# Reading a Nanobody Interface on a Pentapeptide Repeat Protein

The target was a pentapeptide repeat-containing protein from unclassified *Synechococcus*, and the binder was a nanobody, a single antibody domain that binds mainly through three loops, CDR1 to CDR3.

Target sequence: ARLIGADLSRANLSQANLSGADLSEAKLSEANLSQANLSEADLSGANLSKANLSGANLSGADLSRADLRGANLRGAKLGGTNLKGANLWGAKLSPGWDQFADLKGAILPDGAIHP

Starting binder sequence: QVQLVESGGGLVQAGGSLRLSCAASGRTFSYYAMAWFRQAPGKEREFVAAVYLNDSTEYADSVKGRFTISRDNAKNTVFLQMNSLKPEDTAVYYCAAGFVNYDLTSEEEYSYWGQGTQVTVSS

The two are predicted to dock like this:
Amino acid sequence: ARLIGADLSRANLSQANLSGADLSEAKLSEANLSQANLSEADLSGANLSKANLSGANLSGADLSRADLRGANLRGAKLGGTNLKGANLWGAKLSPGWDQFADLKGAILPDGAIHP
Amino acid sequence: QVQLVESGGGLVQAGGSLRLSCAASGRTFSYYAMAWFRQAPGKEREFVAAVYLNDSTEYADSVKGRFTISRDNAKNTVFLQMNSLKPEDTAVYYCAAGFVNYDLTSEEEYSYWGQGTQVTVSS
């Protein structure tokens, strides 16, 4: 689906199948995306601040330059996820979350910038 | 949506070398973990080598120092350079691709598989 720039703030999208969707620059602040399938979705530049992404499948997704401040990512699958330049300040994540994601230039949950 | 095609297998004398290639399709090649697995007759398929983000690599202990995995993202191709081959390396070699979340050596992490190429090492 093509949803470029769509305003889905606070939407309930729990368990939605959004695999491969084009959500670049979408407004998803405070949206409920728990357990959604976002594999290979384009979320580049999206505003996901304070979104609930718990348990979501983000494998292979493009989250480059996305705003993830305060987002709940506990249990999310992040294998092969592009997080270059994303802002993860204050995001909640499970141990080992960063092992298979591309984090160059991202602001990490503690505020440090990943090299 | 990813198709994987292996080539480069064959018969070689012990101590020799072979280079396997795996051609992949897909626009997100550089974010897949790419791996080689092998299966000898009567044995379970086992992990050989993987390459993943930033060209990081992992090797099974049995091949470490003899095999080198590499990839060329411009050509969507993964290679396995196999040196100092032993009869114990005789197997069908499979290329695999996936978005690995937990364990590079686990078959379950890999969603796409090639058909395999036979490597036979004679003494």
């Amino acid at each position: 689906a093509r949803l470029i720039g769509a305003d889905l703030s606070r939407a309930n999208l729990s368990q939605a199948n959004l695999s491969g969707a084009d959500l670049s620059e979408a407004k998803l602040s405070e949206a409920n995306l728990s357990q959604a399938n976002l594999s290979e979705a384009d979320l580049s530049g999206a505003n996901l601040s304070k979104a609930n992404l718990s348990g979501a499948n983000l494998s292979g997704a493009d989250l480059s330059r996305a705003d993830l401040r305060g987002a709940n990512l506990r249990g999310a699958k992040l294998g092969g996820t592009n997080l270059k330049g994303a802002n993860l300040w204050g995001a909640k994540l499970s141990p080992g979350w960063d092992q298979f994601a591309d984090l160059k230039g991202a602001i990490l949950p503690d505020g440090a910038i990943h090299p | 949506q990813v198709q994987l095609v292996e080539s480069g297998g064959g018969l070689v004398q012990a101590g020799g070398s072979l280079r396997l290639s795996c051609a992949a399709s897909g626009r997100t090649f550089s974010y897949y973990a790419m791996a080689w697995f092998r299966q000898a007759p009567g044995k379970e398929r086992e992990f050989v080598a993987a390459v993943y983000l930033n060209d990081s690599t992992e090797y099974a202990d049995s091949v470490k120092g003899r095999f080198t995995i590499s990839r060329d993202n411009a050509k969507n191709t993964v290679f396995l350079q196999m040196n100092s081959l032993k009869p114990e390396d005789t197997a069908v070699y499979y290329c695999a691709a996936g978005f690995v979340n937990y364990d590079l050596t686990s078959e379950e992490e890999y969603s796409y598989w090639g058909q395999g190429t036979q490597v036979t090492v004679s003494s």

Both the structures and the verdicts on binding were computed, the verdicts from the interfaces of predicted complexes; nothing here was measured. Residues are numbered sequentially along each chain, not by an antibody scheme.

## The site and the starting contacts

The starting nanobody was modelled against target loops. In CDR1, binder Tyr31 packed on target Gly80, Asn82 and Asp102 and hydrogen-bonded to Asp102. In CDR2, Tyr52 and Leu53 lay against target Phe100, with Leu53 also reaching Ala101 and Asp102. In CDR3, Phe99 packed on Glu40, Ser59, Gly60 and Gly79; Val100 and Leu104 met Phe100; and Asn101 packed on Lys77 while its side chain hydrogen-bonded to the backbone of Leu78 and Gly79.

The site therefore mixed a nonpolar patch at Phe100, charged residues, and glycines, which have no side chain beyond a hydrogen and so offer mostly backbone.

## CDR1 beside Glu40 and Gly80

The first variant carried Y31Q, Y32R and N101Q. Tyr31 and Asn101 made the contacts just described, while Tyr32 only grazed target Glu40. Predicted affinity was higher, and this variant became the working design. Gln31 now packed on Gly60 and hydrogen-bonded to the backbone of Gly60, Ala61 and Gly80. Arg32 formed a salt bridge with Glu40, and Gln101 kept the Asn101 contacts while adding a hydrogen bond to Ser59. Binder Thr28 also gained a hydrogen bond to Glu40. The added polar and charged contacts probably helped, though the three substitutions cannot be separated.

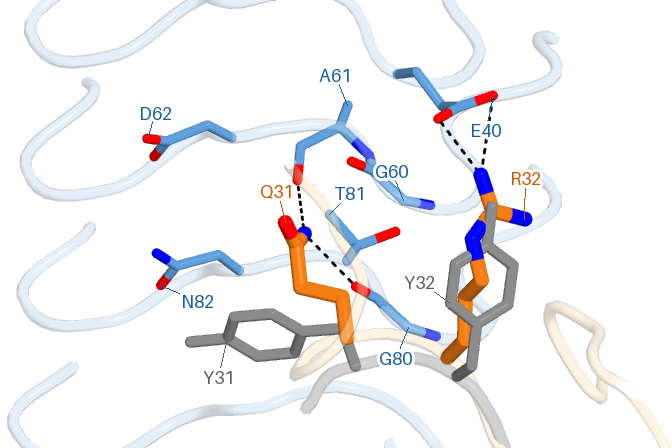
Close-up of Y31Q and Y32R, with old side chains in gray, new ones in orange and target residues, including Glu40, Gly60 and Gly80, in blue. The close-ups each come from a single predicted structure, whose polar contacts are dashed; the text counts only contacts that most of the models share.

## CDR3 over Glu40, Ser59 and Gly60

The next variant combined R27V, F99M and V100T. In the working design, the Arg27 side chain hydrogen-bonded to the backbone of Glu40, Phe99 packed on Glu40, Ser59 and Gly60, and Val100 packed on Phe100. The calculation strongly disfavored the combination, and the predicted complex was too uncertain to read contacts from. A plausible reason is the loss of both a charged group and an aromatic ring, but the substitutions were not tested apart.

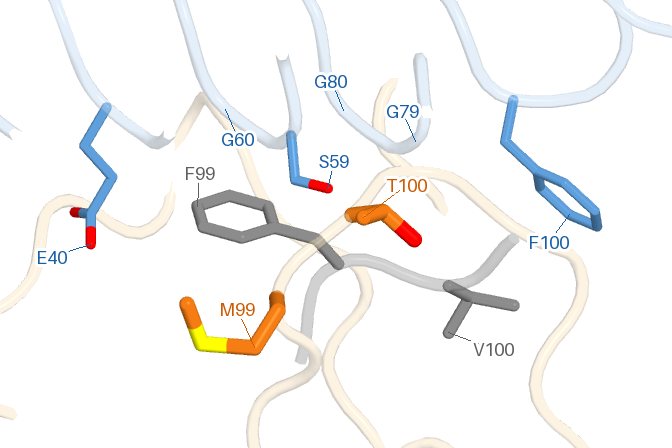
Close-up of F99M and V100T near target Glu40, Gly60 and Phe100, with the variant laid onto the earlier design's pose.

T28G, Y52E and F99Y were then made together in the working design. Thr28 had hydrogen-bonded to Glu40, Tyr52 had packed on Phe100, and Phe99 had covered Glu40, Ser59 and Gly60. Predicted affinity was far lower, with no dependable placement of the binder. Glu52 would have set a negative charge against nonpolar Phe100, which may have contributed. What Tyr99 did by itself could not be judged.

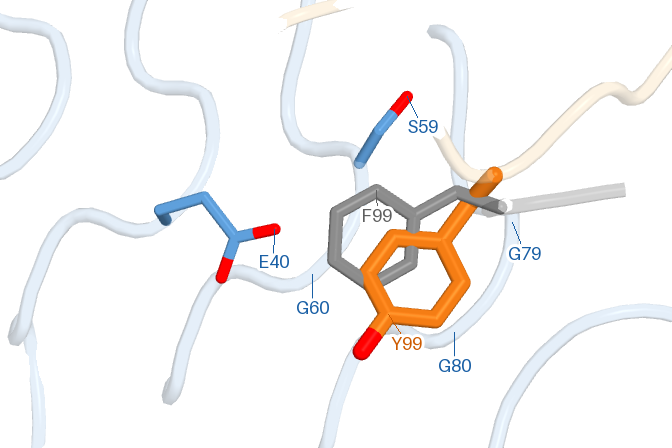
Close-up of F99Y near target Glu40, Ser59 and Gly60.

Another variant paired F99V with Q101P. Phe99 held the same three target residues, while Gln101 packed on Lys77, hydrogen-bonded to Ser59 and reached the backbone of Leu78 and Gly79. This pair, too, was heavily disfavored by the calculation, and its binding arrangement was left unresolved. Valine is smaller than phenylalanine and proline lacks glutamine's polar side chain, so lost packing and lost hydrogen bonds are both reasonable suspects.

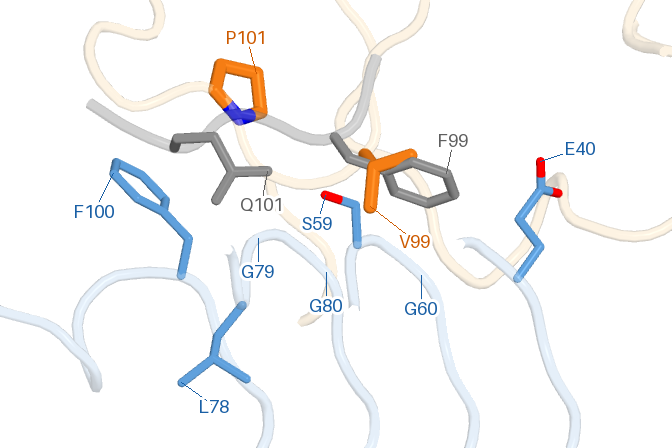
Close-up of F99V and Q101P near target Ser59, Gly60 and Leu78, with the variant laid onto the earlier design's pose.

## The loops around Phe100 and Lys77

Y52E, V100K and Y102R came next, again in the working design. Tyr52 and Val100 packed on Phe100, and Tyr102 made only slight contact with it. The predicted affinity fell far below that of the working design, and no trustworthy set of contacts emerged. All three substitutions brought charge toward a nonpolar aromatic residue, a likely mismatch, although their shares of the loss are unknown.

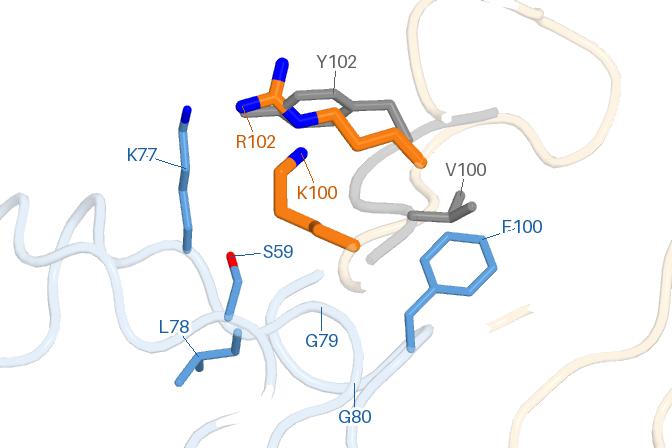
Close-up of V100K and Y102R near target Lys77, Gly79 and Phe100, with the variant laid onto the earlier design's pose.

The following variant had R27N, Q31S and Q101D. Arg27 hydrogen-bonded to the backbone of Glu40; Gln31 packed on Gly60 and bonded to the backbone of Gly60, Ala61 and Gly80; Gln101 linked Ser59, Lys77, Leu78 and Gly79. A large drop in predicted affinity followed, and the model could not say where the new side chains would sit. Each replacement was shorter than the residue it displaced, so reduced reach is a fair inference, even though Asp101 might have been expected to suit positively charged Lys77.

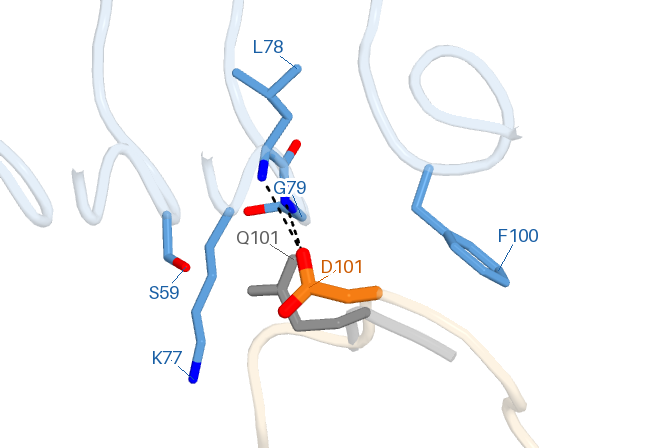
Close-up of Q101D near target Ser59, Lys77 and Leu78.

Q31F, R32L and Q101L then altered the working design at three polar positions. Gln31 and Gln101 held the hydrogen bonds already described, and Arg32 formed the salt bridge with Glu40. The calculation disfavored this variant by a wide margin, without a reliable interface to inspect. Nonpolar side chains cannot replace those hydrogen bonds or that salt bridge, which probably mattered, but no single position can be blamed.

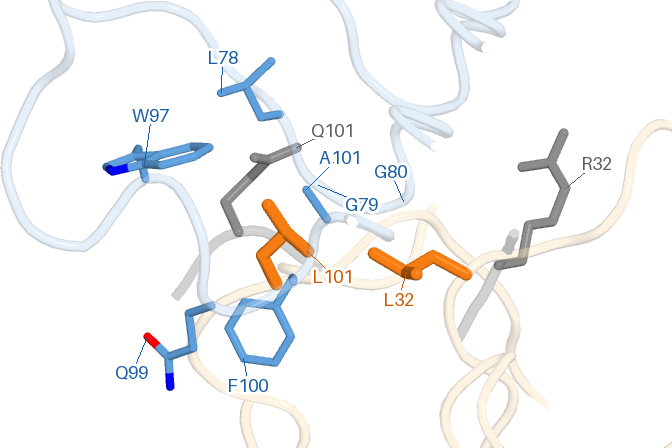
Close-up of Q101L and R32L near target Leu78, Gly79 and Phe100, with the variant laid onto the earlier design's pose.

## Between Glu40 and Phe100

R32S and Y102R formed the next variant. Arg32 was salt-bridged to Glu40, while Tyr102 brushed Phe100. Predicted affinity was lower than for the working design, which stayed unchanged. Ser32 had no lasting contact with the target, and Arg102 only skimmed Gln99 and Phe100. Loss of the charge pair at Glu40 is the likeliest explanation, though Y102R may have contributed.

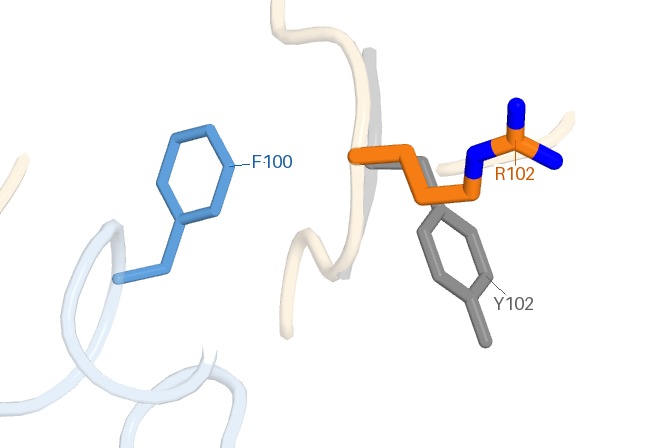
Close-up of Y102R near target Phe100.

Next came R27Y, N54W and L104V. Arg27 bonded to the backbone of Glu40, Asn54 lay at the margin of Asp102, and Leu104 packed on Phe100. The calculation disfavored this combination as well. Trp54 did pack on Lys84 and hydrogen-bond to Asp102, but Tyr27 lost its target contact and the smaller Val104 scarcely met Phe100. Thr28 lost its hydrogen bond to Glu40, and Gln31 its bond to the Gly80 backbone. The new contacts apparently did not make up for the losses.

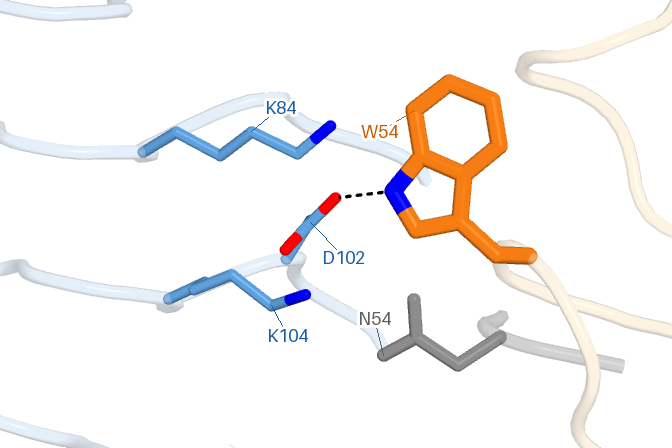
Close-up of N54W near target Lys84, Asp102 and Lys104.

F99M returned, this time with Y102D. Phe99 packed on Glu40, Ser59 and Gly60, and Tyr102 touched Phe100 lightly. Predicted affinity was far lower, and the predicted complex gave no firm contacts. Methionine is nonpolar but has no aromatic ring, and Asp102 would have added a negative charge near Phe100; either change could have hurt.

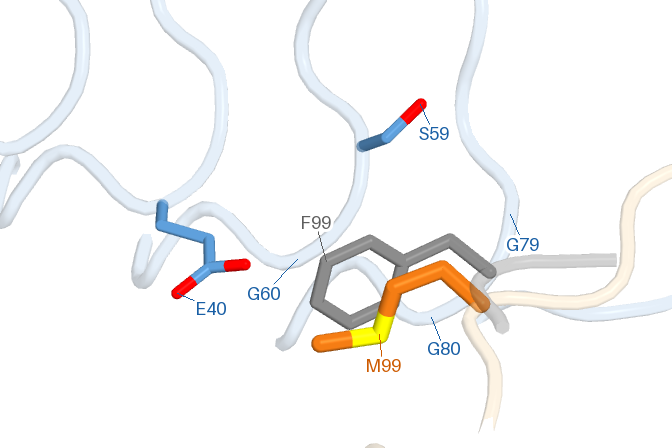
Close-up of F99M near target Glu40, Ser59 and Gly60.

T28K and F99Y were then combined. Thr28 hydrogen-bonded to Glu40, and Phe99 packed on Glu40, Ser59 and Gly60. This variant was favored by the calculation and replaced the working design. Lys28 packed on Glu40 and its side chain bonded to the backbone of Gly60. Tyr99 kept the packing, extended it to Gly79 and hydrogen-bonded to Glu40. Positive charge near Glu40 and a ring carrying a polar hydroxyl fit this mixed surface, but the gain belongs to the pair.

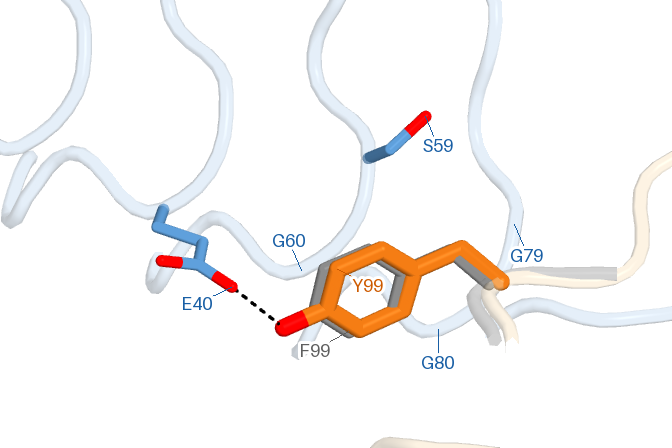
Close-up of F99Y near target Glu40, Ser59, Gly60 and Gly79.

On this new working design, D103E and L104R were tried together. Asp103 barely reached Phe100, whereas Leu104 packed on it. The result was a far lower predicted affinity and no clear binding arrangement. Arg104 replaced a nonpolar side chain with a charged one at Phe100, a probable handicap, though D103E was not tested separately.

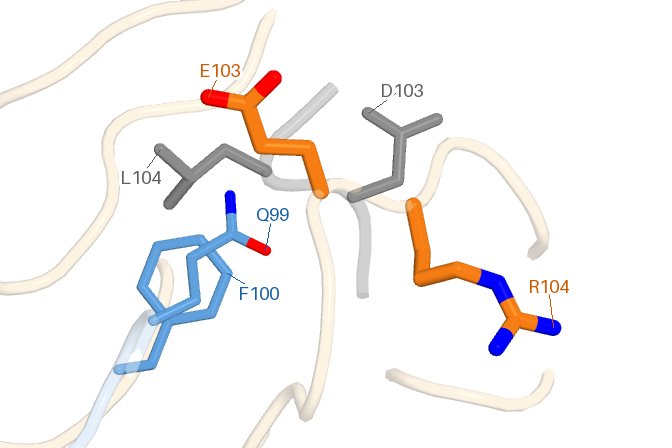
Close-up of D103E and L104R near target Gln99 and Phe100.

## CDR2 and the Phe100 to Asp102 stretch

The next variant joined K28T and L53I. Lys28 packed on Glu40 and bonded to the backbone of Gly60; Leu53 packed on Phe100, Ala101 and Asp102. Predicted affinity was lower. Thr28 retained only a faint contact with Glu40, while Ile53 packed on Gly80, Ala101 and Asp102 but no longer on Phe100. Losing a positive charge beside Glu40 likely cost something, as may the altered packing.

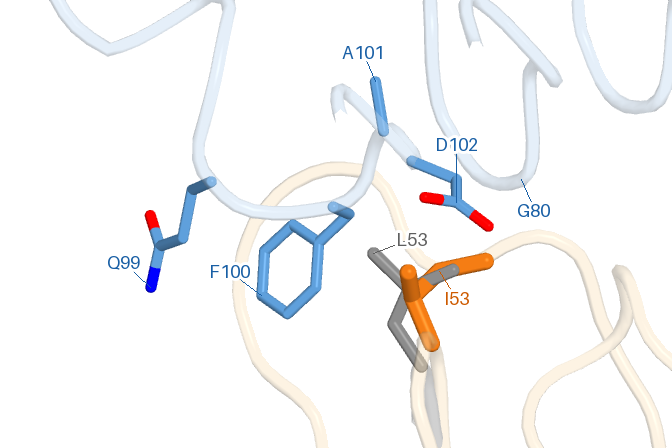
Close-up of L53I near target Gly80, Phe100, Ala101 and Asp102.

Q31W, L53Y and Q101Y brought three aromatic side chains into the working design. Gln31 and Gln101 supplied the hydrogen bonds described earlier, and Leu53 the packing on Phe100, Ala101 and Asp102. The calculation came out strongly against them, and no contacts could be assigned with confidence. Bulkier rings may have fitted poorly where glutamines had been bonding, but this remains a guess.

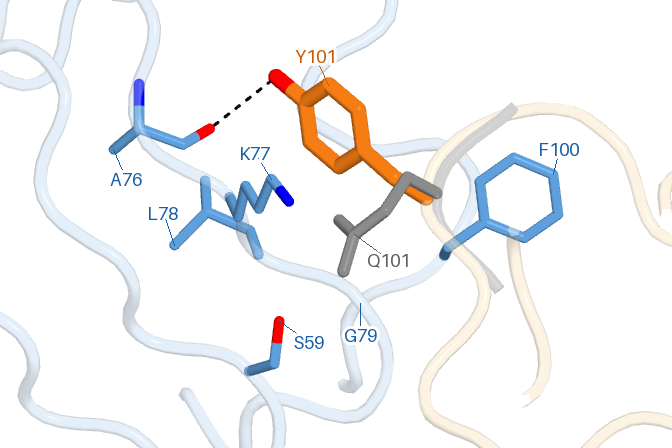
Close-up of Q101Y near target Ser59, Lys77 and Leu78.

Q31R, L53I and Q101N followed, at the same three positions and with the same original contacts. Predicted affinity was again far lower, this time with readable contacts. Arg31 made a salt bridge with Asp102, packed on Asn82 and bonded to the Gly80 backbone. Ile53 packed only on Gly80, and Asn101 kept Lys77 and the backbone of Leu78 and Gly79 but lost Ser59. The new salt bridge apparently could not offset the lost contacts.

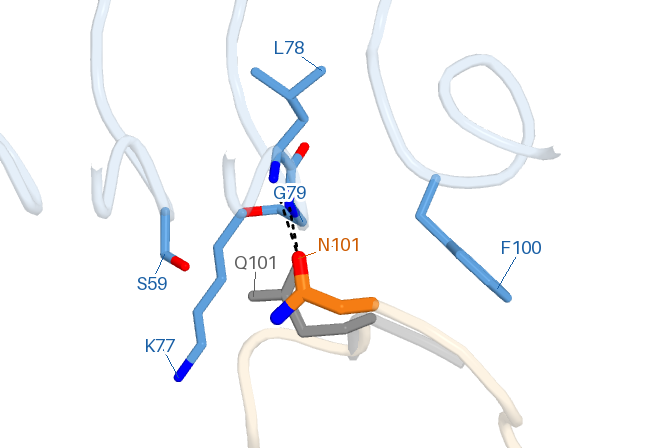
Close-up of Q101N near target Ser59, Lys77 and Leu78.

A closely related variant held only Q31R and Q101N, so Leu53 stayed. The glutamines' contacts were those of the working design. Predicted affinity was lower than the working design's, but the fall was smaller than with L53I present. Arg31 kept its salt bridge with Asp102 yet sat near Lys84, a like charge that probably weakened the benefit, and shorter Asn101 again missed Ser59. The comparison suggests that L53I added to the loss in this setting.

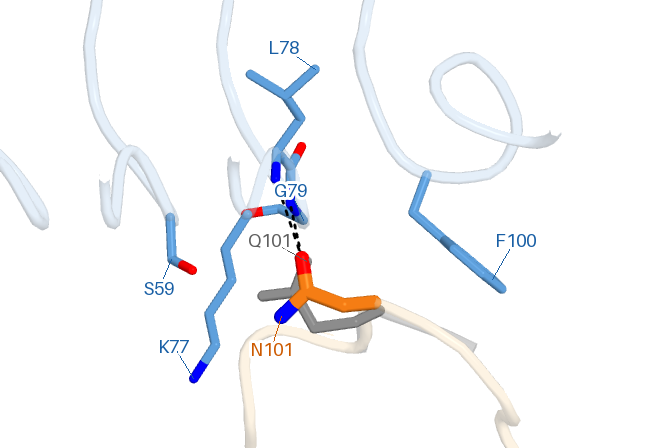
Close-up of Q101N near target Lys77, Leu78 and Gly79.

Q31L, Y52R and L53I made up another variant. Gln31 bonded to the backbone of Gly60, Ala61 and Gly80, Tyr52 packed on Phe100, and Leu53 covered Phe100, Ala101 and Asp102. It was disfavored by the calculation, and the working design stood. Leu31 packed on Gly60, Gly80 and Asn82 but gave up the hydrogen bonds. Arg52 still packed on Phe100, Ile53 lost that residue, and Tyr99 lost Gly79. The missing polar contacts of Gln31 are a likely part of the cause.

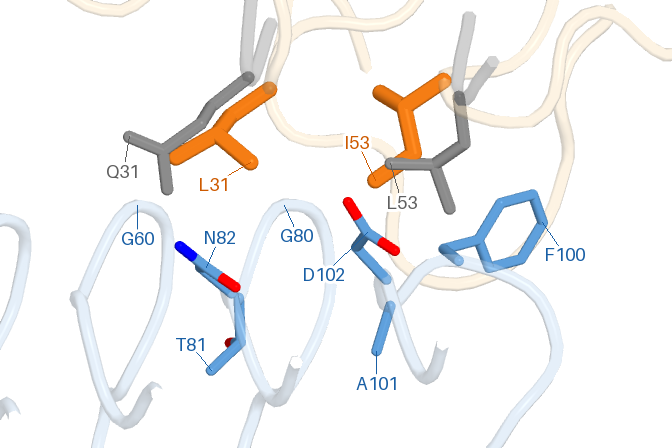
Close-up of Q31L and L53I near target Gly60, Gly80, Phe100 and Asp102.

## The completed interface

The best design overall was the working design with T28K, Y31Q, Y32R, F99Y and N101Q, and its predicted affinity was far higher than the starting nanobody's.

Final binder sequence: QVQLVESGGGLVQAGGSLRLSCAASGRKFSQRAMAWFRQAPGKEREFVAAVYLNDSTEYADSVKGRFTISRDNAKNTVFLQMNSLKPEDTAVYYCAAGYVQYDLTSEEEYSYWGQGTQVTVSS

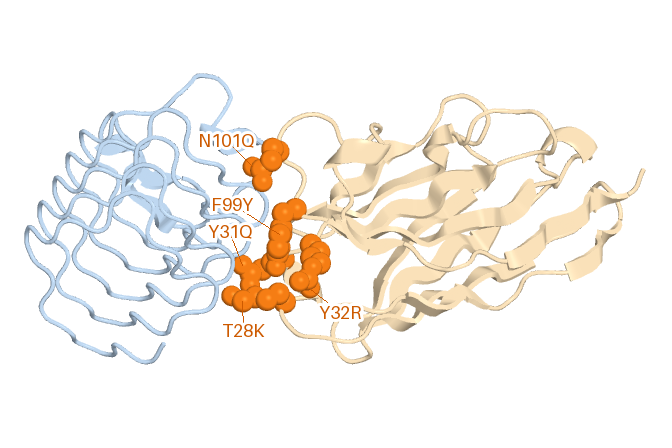
The whole final complex, with the target in pale blue, the binder in pale orange and the side chains that differ from the start as orange spheres.

## What this target wants from a binder

The predictions favored positive charge facing target Glu40: Arg32 made a salt bridge there, and Lys28 packed beside it. Tyr99 completed that region with an aromatic ring and a hydrogen bond. Methionine and valine at 99 appeared only in strongly disfavored variants, always with companions, and tyrosine itself failed once alongside T28G and Y52E.

Around the glycines, they favored side chains that hydrogen-bond to the backbone. Gln31 and Gln101 did this, and Gln101 also reached Ser59, which asparagine missed. No replacement tried at either glutamine position in the working design was favored, though none was tested alone.

Phe100 called for mostly nonpolar neighbors: Tyr52, Leu53, Val100 and Leu104. Charge there is best avoided, with some doubt, since Arg52 still packed on Phe100. Leu53 has the clearest support: isoleucine lost Phe100 every time, and one near-matched comparison pointed against it. Positions 27, 54, 102 and 103 taught less, because their substitutions always came with others.